# Tuning a minibinder against a DUF2703 domain-containing protein

The target is a DUF2703 domain-containing protein.

Target sequence: MKVRFFYSEDCPSHDEALERLRKVMGEEGIRDEIEVVRVDSSEDAEKLKFIGSPTLLINGRDIDPPTNPYYALTCRAYRLEDGRISPLPSETMIRKAIRKAAAEGS

Starting binder sequence: DKKRFLRNIIENMFRKNGEYSEEFVDRLHELVLKIAEKYGLTYKDMAFLASQYLKAAIKNPELLEKITEEGVERLYRELFGQ

Structure prediction before any mutation:
């Protein structure tokens, strides 16, 4: 499966999010390499359809697809399973996306 | 040092997303620090709050012109409250 991780250096949560992604991938037995991409300009954010840091794509699909995307070099807001809003995706969100991609055939 | 780092985050985000306003950056930084002291926010919470306010302000220029403590606190409650 193709895993891409997009981030802005200005959002301090990206290191923790990448560690979390690597942890869950290891737990799910996924050995594929993560393509890590730094987004440095608003022009690049529009071109890449980047809606905030971090953005995680699995087989080209966002792990938490936006309903009203706005492309900007800002920090992303994830709505967690307990209703909290976080700059980081939960392990549950990541695992669900990985398992969905695995079930669709790799 | 984290307080200086927070201002740099706000400044860099604003510069990278459009027109720069030193007044807005200074005011947002001040208000986020004030909210952080009132509610005990971590450094990452402060950066998140500032980033979400900036995102809203990019969409609505009135927030750039009339940044208020009430407005920043309202956003805090949306992000961290139930």
């Amino acid at each position: 499966m193709k895993v891409r991780f997009f981030y802005s250096e200005d959002c301090p949560s990206h290191d923790e999010a990448l560690e979390r992604l690597r942890k869950v991938m290891g737990e799910e037995g996924i050995r594929d390499e993560i393509e890590v991409v730094r987004v440095d300009s608003s022009e690049d954010a529009e071109k890449l359809k980047f809606i905030g840091s971090p953005t995680l794509l699995i087989n080209g699909r966002d792990i938490d697809p936006p309903t009203n995307p706005y492309y900007a070099l800002t920090c992303r807001a994830y709505r967690l399973e307990d209703g909290r809003i976080s700059p980081l995706p939960s392990e549950t969100m990541i695992r669900k996306a990985i398992r969905k991609a695995a079930a669709e055939g790799s | 040092d984290k307080k200086r780092f927070l201002r740099n985050i706000i400044e860099n985000m604003f510069r990278k997303n459009g027109e720069y306003s030193e007044e807005f950056v200074d005011r947002l930084h001040e208000l986020v620090l004030k909210i952080a002291e009132k509610y005990g926010l971590t450094y990452k919470d402060m950066a998140f709050l500032a980033s979400q306010y900036l995102k809203a302000a990019i969409k609505n220029p009135e927030l750039l012109e009339k940044i208020t403590e009430e407005g920043v606190e309202r956003l805090y409650r949306e992000l961290f409250g139930q």

All structures and binding outcomes here are computed rather than measured.

## 1. I to L at position 58

The first variant changes I58, which sits in the binder's third helix and rests against target Y70, to leucine. Its interface is predicted to bind better than the starting design's, making it the current lead.

L58 still meets Y70, and binder K55 now joins it there, giving up a hydrogen bond to the backbone of target C75. Leucine is the same size as isoleucine but branches farther from the backbone, a shape that may fit better beside the ring.

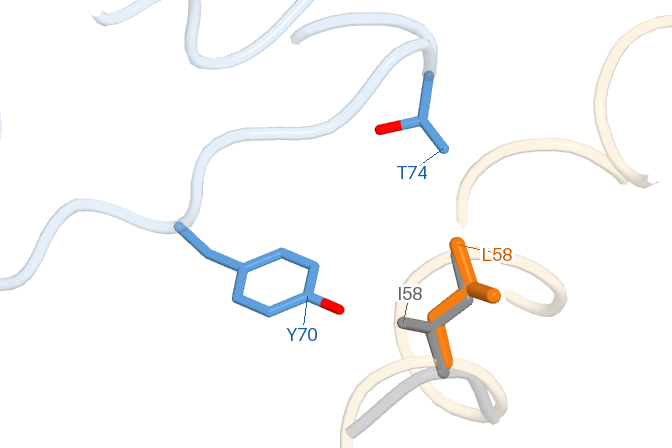
I to L at position 58, with the old side chain in gray, the new one in orange, and target Y70 and T74 in blue. Throughout, dashed lines are the polar contacts of just the one model drawn; a bond that most other predictions lack is treated as absent in the text.

## 2. F to S at position 48, L to R at position 58

In helix 3, binder F48 lies across target A77, I85, S86 and P87, while L58 touches target Y70. The double change seems to hurt predicted binding badly.

No reliable bound arrangement emerges. Serine probably cannot cover the mostly nonpolar patch as a phenyl ring does, but the arginine may share the blame.

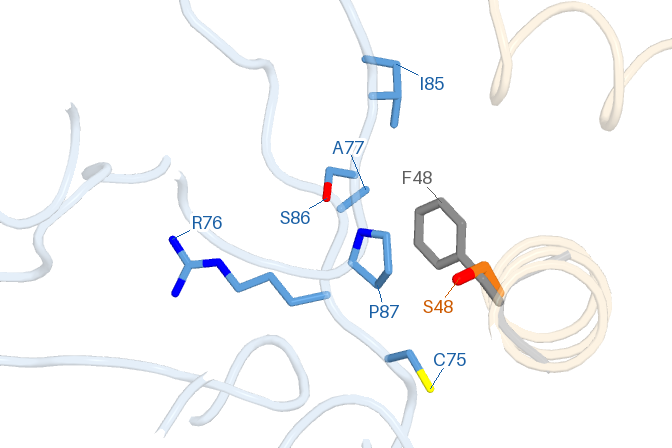
F to S at position 48, overlaid on the current lead's pose, near target A77, I85, S86 and P87.

## 3. I to K at position 9, K to N at position 55

Binder I9, in helix 1, touches target D10, and K55, in helix 3, leans on target Y70 and T74. This variant is predicted to underperform the current lead.

K9 hydrogen-bonds to the backbone of target E9, and N55 to target T74 and the C75 backbone. However, position 55 loses Y70, and binder Y43 loses target P12. The new bonds may not repay the lost packing, though neither substitution is tested alone.

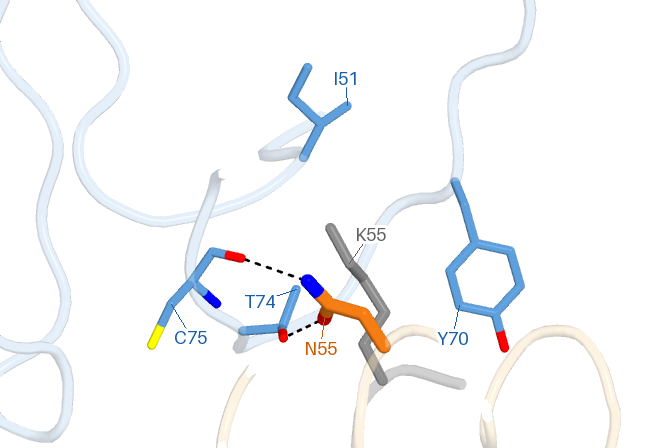
K to N at position 55, with target I51, Y70, T74 and C75.

## 4. K to A at position 44

Binder K44, in helix 3, lies against target P12 and forms a salt bridge with target E16. In the predictions, the alanine variant performs far worse than the current lead.

A44 only grazes P12, and the salt bridge is gone. Lysine probably does two jobs here, covering the proline with its hydrocarbon stem and pairing with the glutamate through its charged tip.

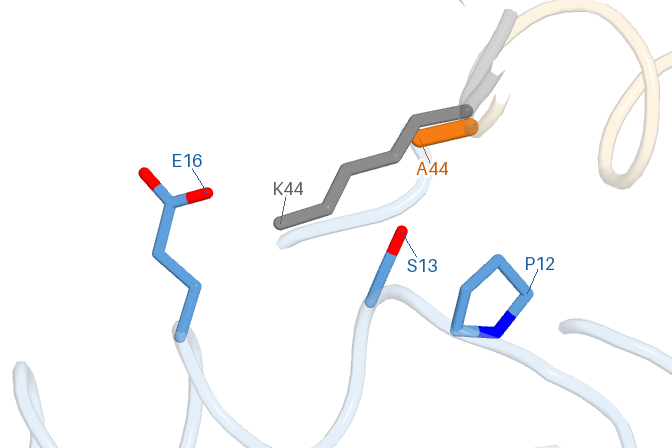
K to A at position 44, beside target P12, S13 and E16.

## 5. Q to M at position 52, L to F at position 79

Binder Q52, in helix 3, hydrogen-bonds to the backbone of target C75, and L79, in helix 5, touches target I85. Together, these substitutions strongly disfavor predicted binding.

M52 trades the hydrogen bond for packing against target C75 and R76, and F79 reaches target A77 as well as I85. Meanwhile, binder F48 loses target S86. The new side chains may disturb the fit around F48, but their effects cannot be separated here.

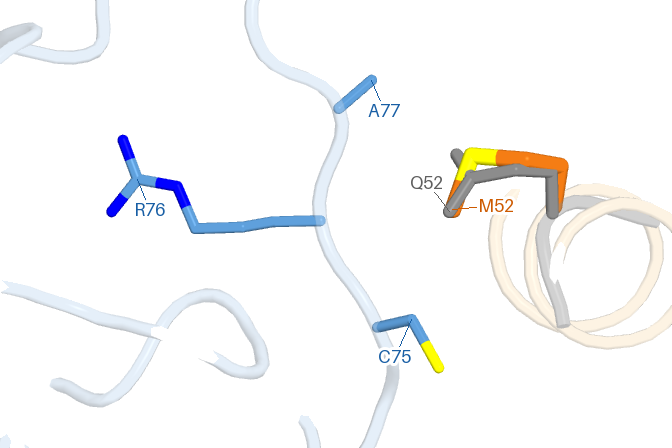
Q to M at position 52, with target C75, R76 and A77.

## 6. K to Q at position 16, L to V at position 58

Binder K16, in helix 1, forms salt bridges with target E9 and D10, touches L73, and bonds to S42 through its backbone. Binder L58 sits against target Y70. Versus the current lead, this variant is expected to bind far worse.

The modelled complex is too uncertain to read contacts from. Removing a positive charge beside two acids is a plausible cause, and the shorter valine may contribute.

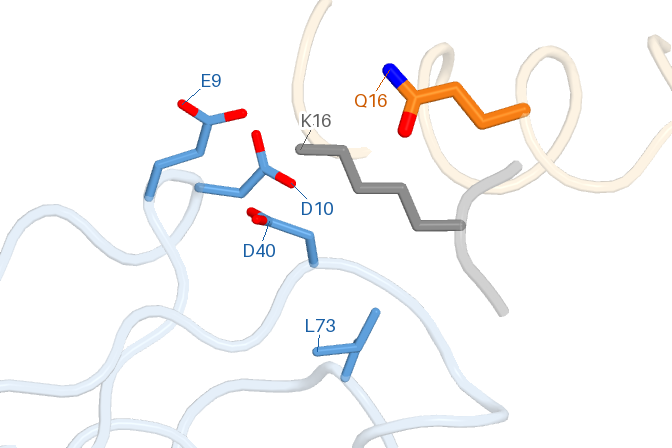
K to Q at position 16, overlaid on the current lead's pose, near target E9, D10, D40 and L73.

## 7. L to F at position 79

This time binder L79, which contacts target I85, changes alone. The resulting interface is predicted to bind worse than the current lead's.

F79 keeps I85, but binder F48 again loses target S86, suggesting that the larger ring nudges it aside. The setback is smaller than in variant 5, so M52 probably added to the cost there.

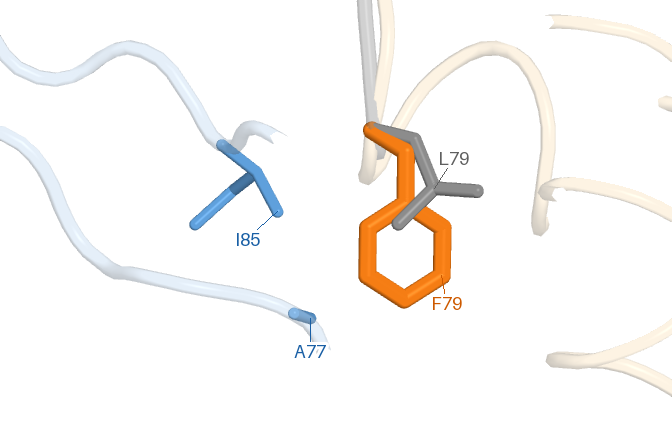
L to F at position 79, beside target A77 and I85.

## 8. K to A at position 59

Binder K59, in helix 3, rests on target Y70. The change to alanine seems to hurt computed binding.

A59 still touches Y70, and new hydrogen bonds link binder K55 to the target I51 backbone and the binder L58 backbone to Y70. These contacts do not explain the decline, though a methyl group may simply cover less of the ring.

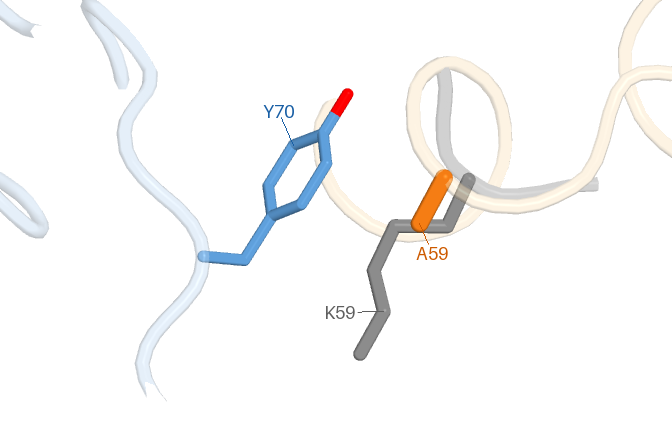
K to A at position 59, next to target Y70.

## 9. K to R at position 44, F to I at position 48

Binder K44 engages target P12 and E16, while F48 covers target A77, I85, S86 and P87. The variant is predicted to underperform the current lead by a wide margin.

It has no dependable docked structure. Charge is preserved at one position and hydrophobicity at the other, so shape likely matters for at least one of them.

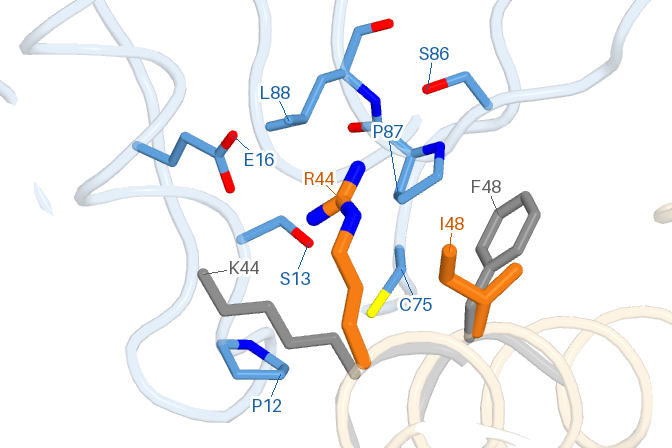
K to R at position 44 and F to I at position 48, overlaid on the current lead's pose, near target P12, E16, S86 and P87.

## 10. M to Q at position 13, F to K at position 24

Binder M13, in helix 1, touches target D10 and T74, whereas F24, in helix 2, has no consistent target contact. In the predictions, this variant performs better than the current lead, and both substitutions carry forward.

Q13 stays against D10 and hydrogen-bonds to its backbone, and binder N12 also gains a bond to D10. K24 makes no regular contact. A polar amide plausibly suits this acidic loop, although an indirect benefit from K24 is possible too.

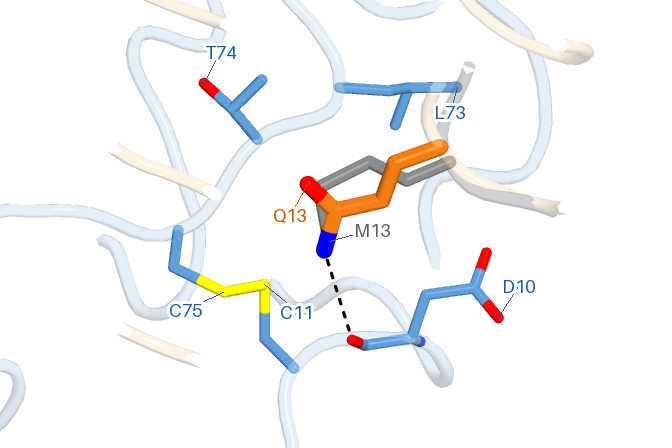
M to Q at position 13, with target D10, C11, L73 and T74.

## 11. Q to H at position 13, K to I at position 16

Binder Q13 bonds to the backbone of target D10, and K16 pairs with target E9 and D10. Replacing both heavily disfavors modelled binding.

H13 touches target D10 and T74 without the hydrogen bond. I16 rests on target S41 and L73 but cannot form salt bridges. The acidic loop loses polar partners, which likely explains the combined result.

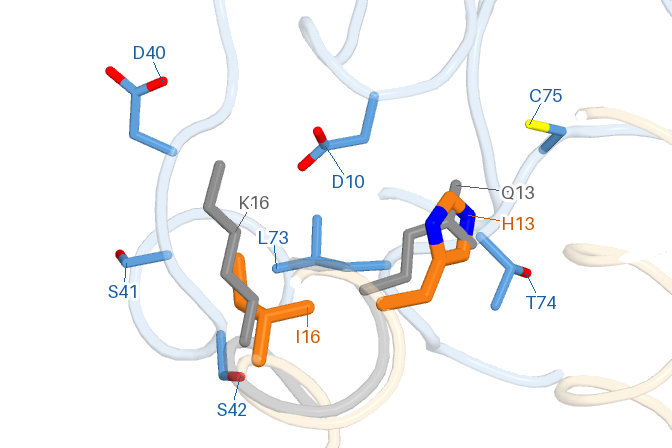
Q to H at position 13 and K to I at position 16, with target D10, S41, S42, L73 and T74.

## 12. K to A at position 16, F to L at position 48

Binder K16 bridges target E9 and D10, and F48 spans target A77, I85, S86 and P87. Versus the current lead, the variant is predicted to bind much worse.

A16 retains target S42 and L73 but neither salt bridge. L48 touches target C75, A77 and P87, missing I85 and S86. Either loss could be responsible.

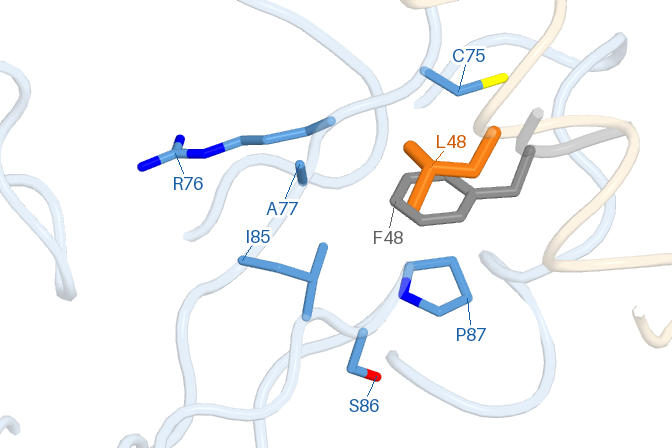
F to L at position 48, among target C75, A77, I85, S86 and P87.

## 13. K to Q at position 59

Binder K59, lying against target Y70, becomes glutamine. The interface is expected to bind about as well as before, and the current lead keeps its lysine.

Q59 preserves the Y70 contact. Taken with the alanine result, this suggests that side-chain length matters more than charge here.

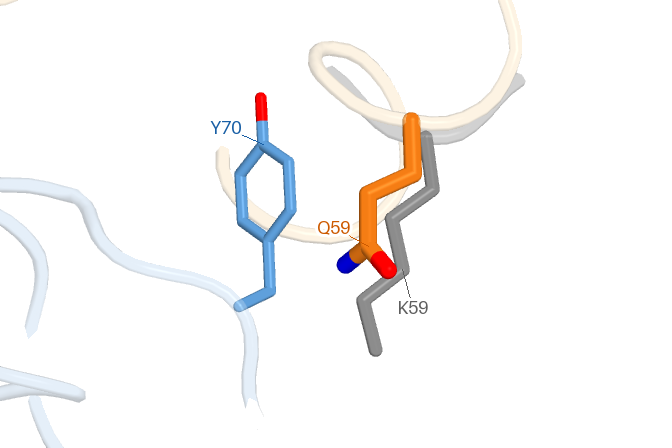
K to Q at position 59, next to target Y70.

## 14. K to F at position 16

Binder K16, the partner of target E9 and D10, is now replaced alone. The change seems to hurt predicted binding severely.

F16 keeps the contact with target L73 and the backbone bond to S42, but both salt bridges vanish. Every variant with an uncharged residue here has fared far worse, and this single substitution points most directly to a need for positive charge.

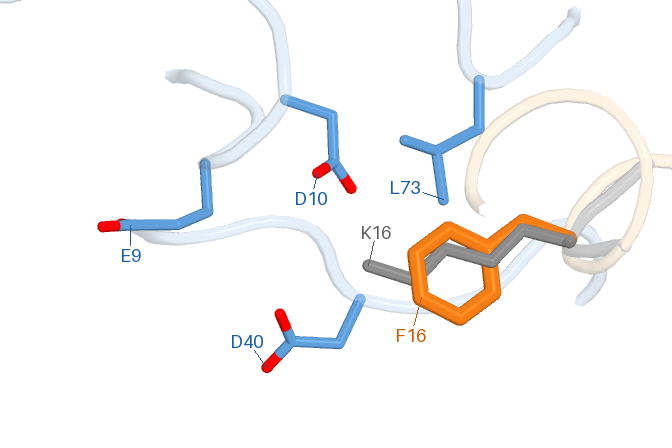
K to F at position 16, with target E9, D10, D40 and L73.

## 15. R to M at position 4, Q to I at position 52

Binder R4, in helix 1, makes no lasting target contact, while Q52 bonds to the backbone of target C75. The variant is predicted to outperform the current lead, and both substitutions are kept.

I52 gives up that bond and settles against target R76, and binder K55 regains target Y70. M4 does not engage the target consistently. Methionine also reached R76 in the unsuccessful variant 5, so any benefit may come from isoleucine's compact, branched shape. The credit cannot be divided between positions 4 and 52.

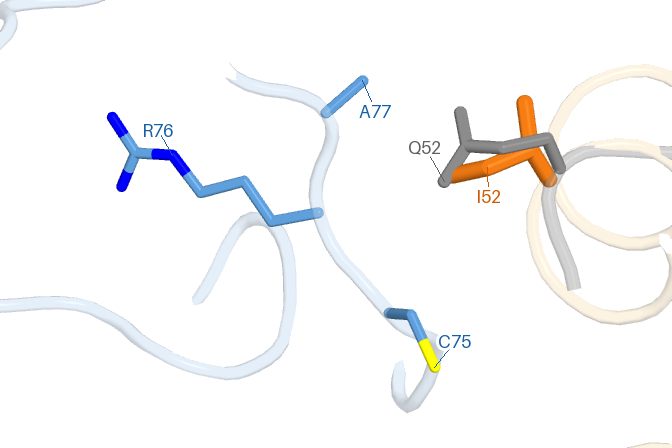
Q to I at position 52, with target C75, R76 and A77.

## 16. E to K at position 78

Binder E78, in helix 5, only brushes target I85. In the predictions, the lysine variant performs on par with the current lead and is not adopted.

K78 makes the same glancing contact. With no charged target partner evident, reversing the charge probably matters little.

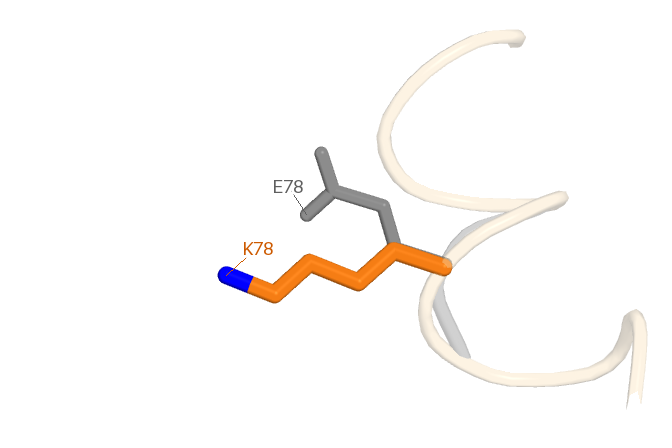
E to K at position 78, with no target residue close enough to draw.

## 17. R to A at position 74, L to V at position 75

Binder R74 and L75, both in helix 5, have no persistent contact with the target. These substitutions have a roughly neutral influence on predicted binding, so the current lead stands.

Neither new residue engages the target. Elsewhere, binder L79 gains contact with target I85, and binder D1 approaches the like-charged target D15, with little apparent net effect.

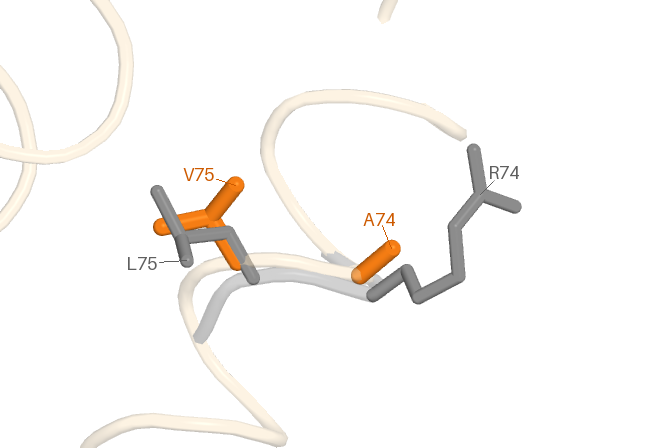
R to A at position 74 and L to V at position 75, with no target residue near enough to show.

## The final design

The best design overall is variant 15: DKKMFLRNIIENQFRKNGEYSEEKVDRLHELVLKIAEKYGLTYKDMAFLASIYLKAALKNPELLEKITEEGVERLYRELFGQ

It carries R to M at position 4, M to Q at position 13, F to K at position 24, Q to I at position 52 and I to L at position 58. It is predicted to bind far better than the starting design, and its interface is modelled with confidence.

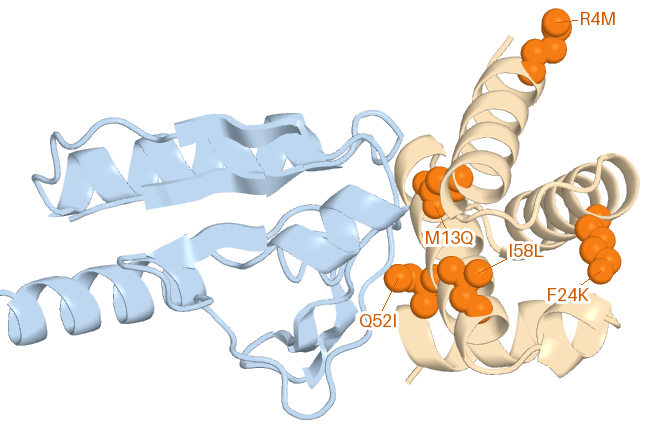
The final complex, with the target in pale blue, the binder in pale orange, and side chains that differ from the start as orange spheres.

## What this target wants from a binder

On helix 1, the predictions favor polar partners for the target's acidic loop. Above all, that means lysine at position 16 to pair with target E9 and D10, supported by hydrogen bonds from binder N12 and Q13.

On helix 3, they favor lysine at position 44 for target P12 and E16, and phenylalanine at position 48 for target A77, I85, S86 and P87, although F48 was only ever replaced alongside another residue. Around target Y70, they prefer leucine at position 58 and a long side chain, lysine or glutamine, at position 59. The best design also keeps K55 there and places I52 against target R76. Binder N17, Y43, A47 and S51 complete the interface but were never varied.

The predictions argue against removing the lysines at positions 16 and 44, trimming position 59 to alanine, or enlarging position 79 to phenylalanine. They also caution against shrinking F48, or giving up established packing just to add hydrogen bonds.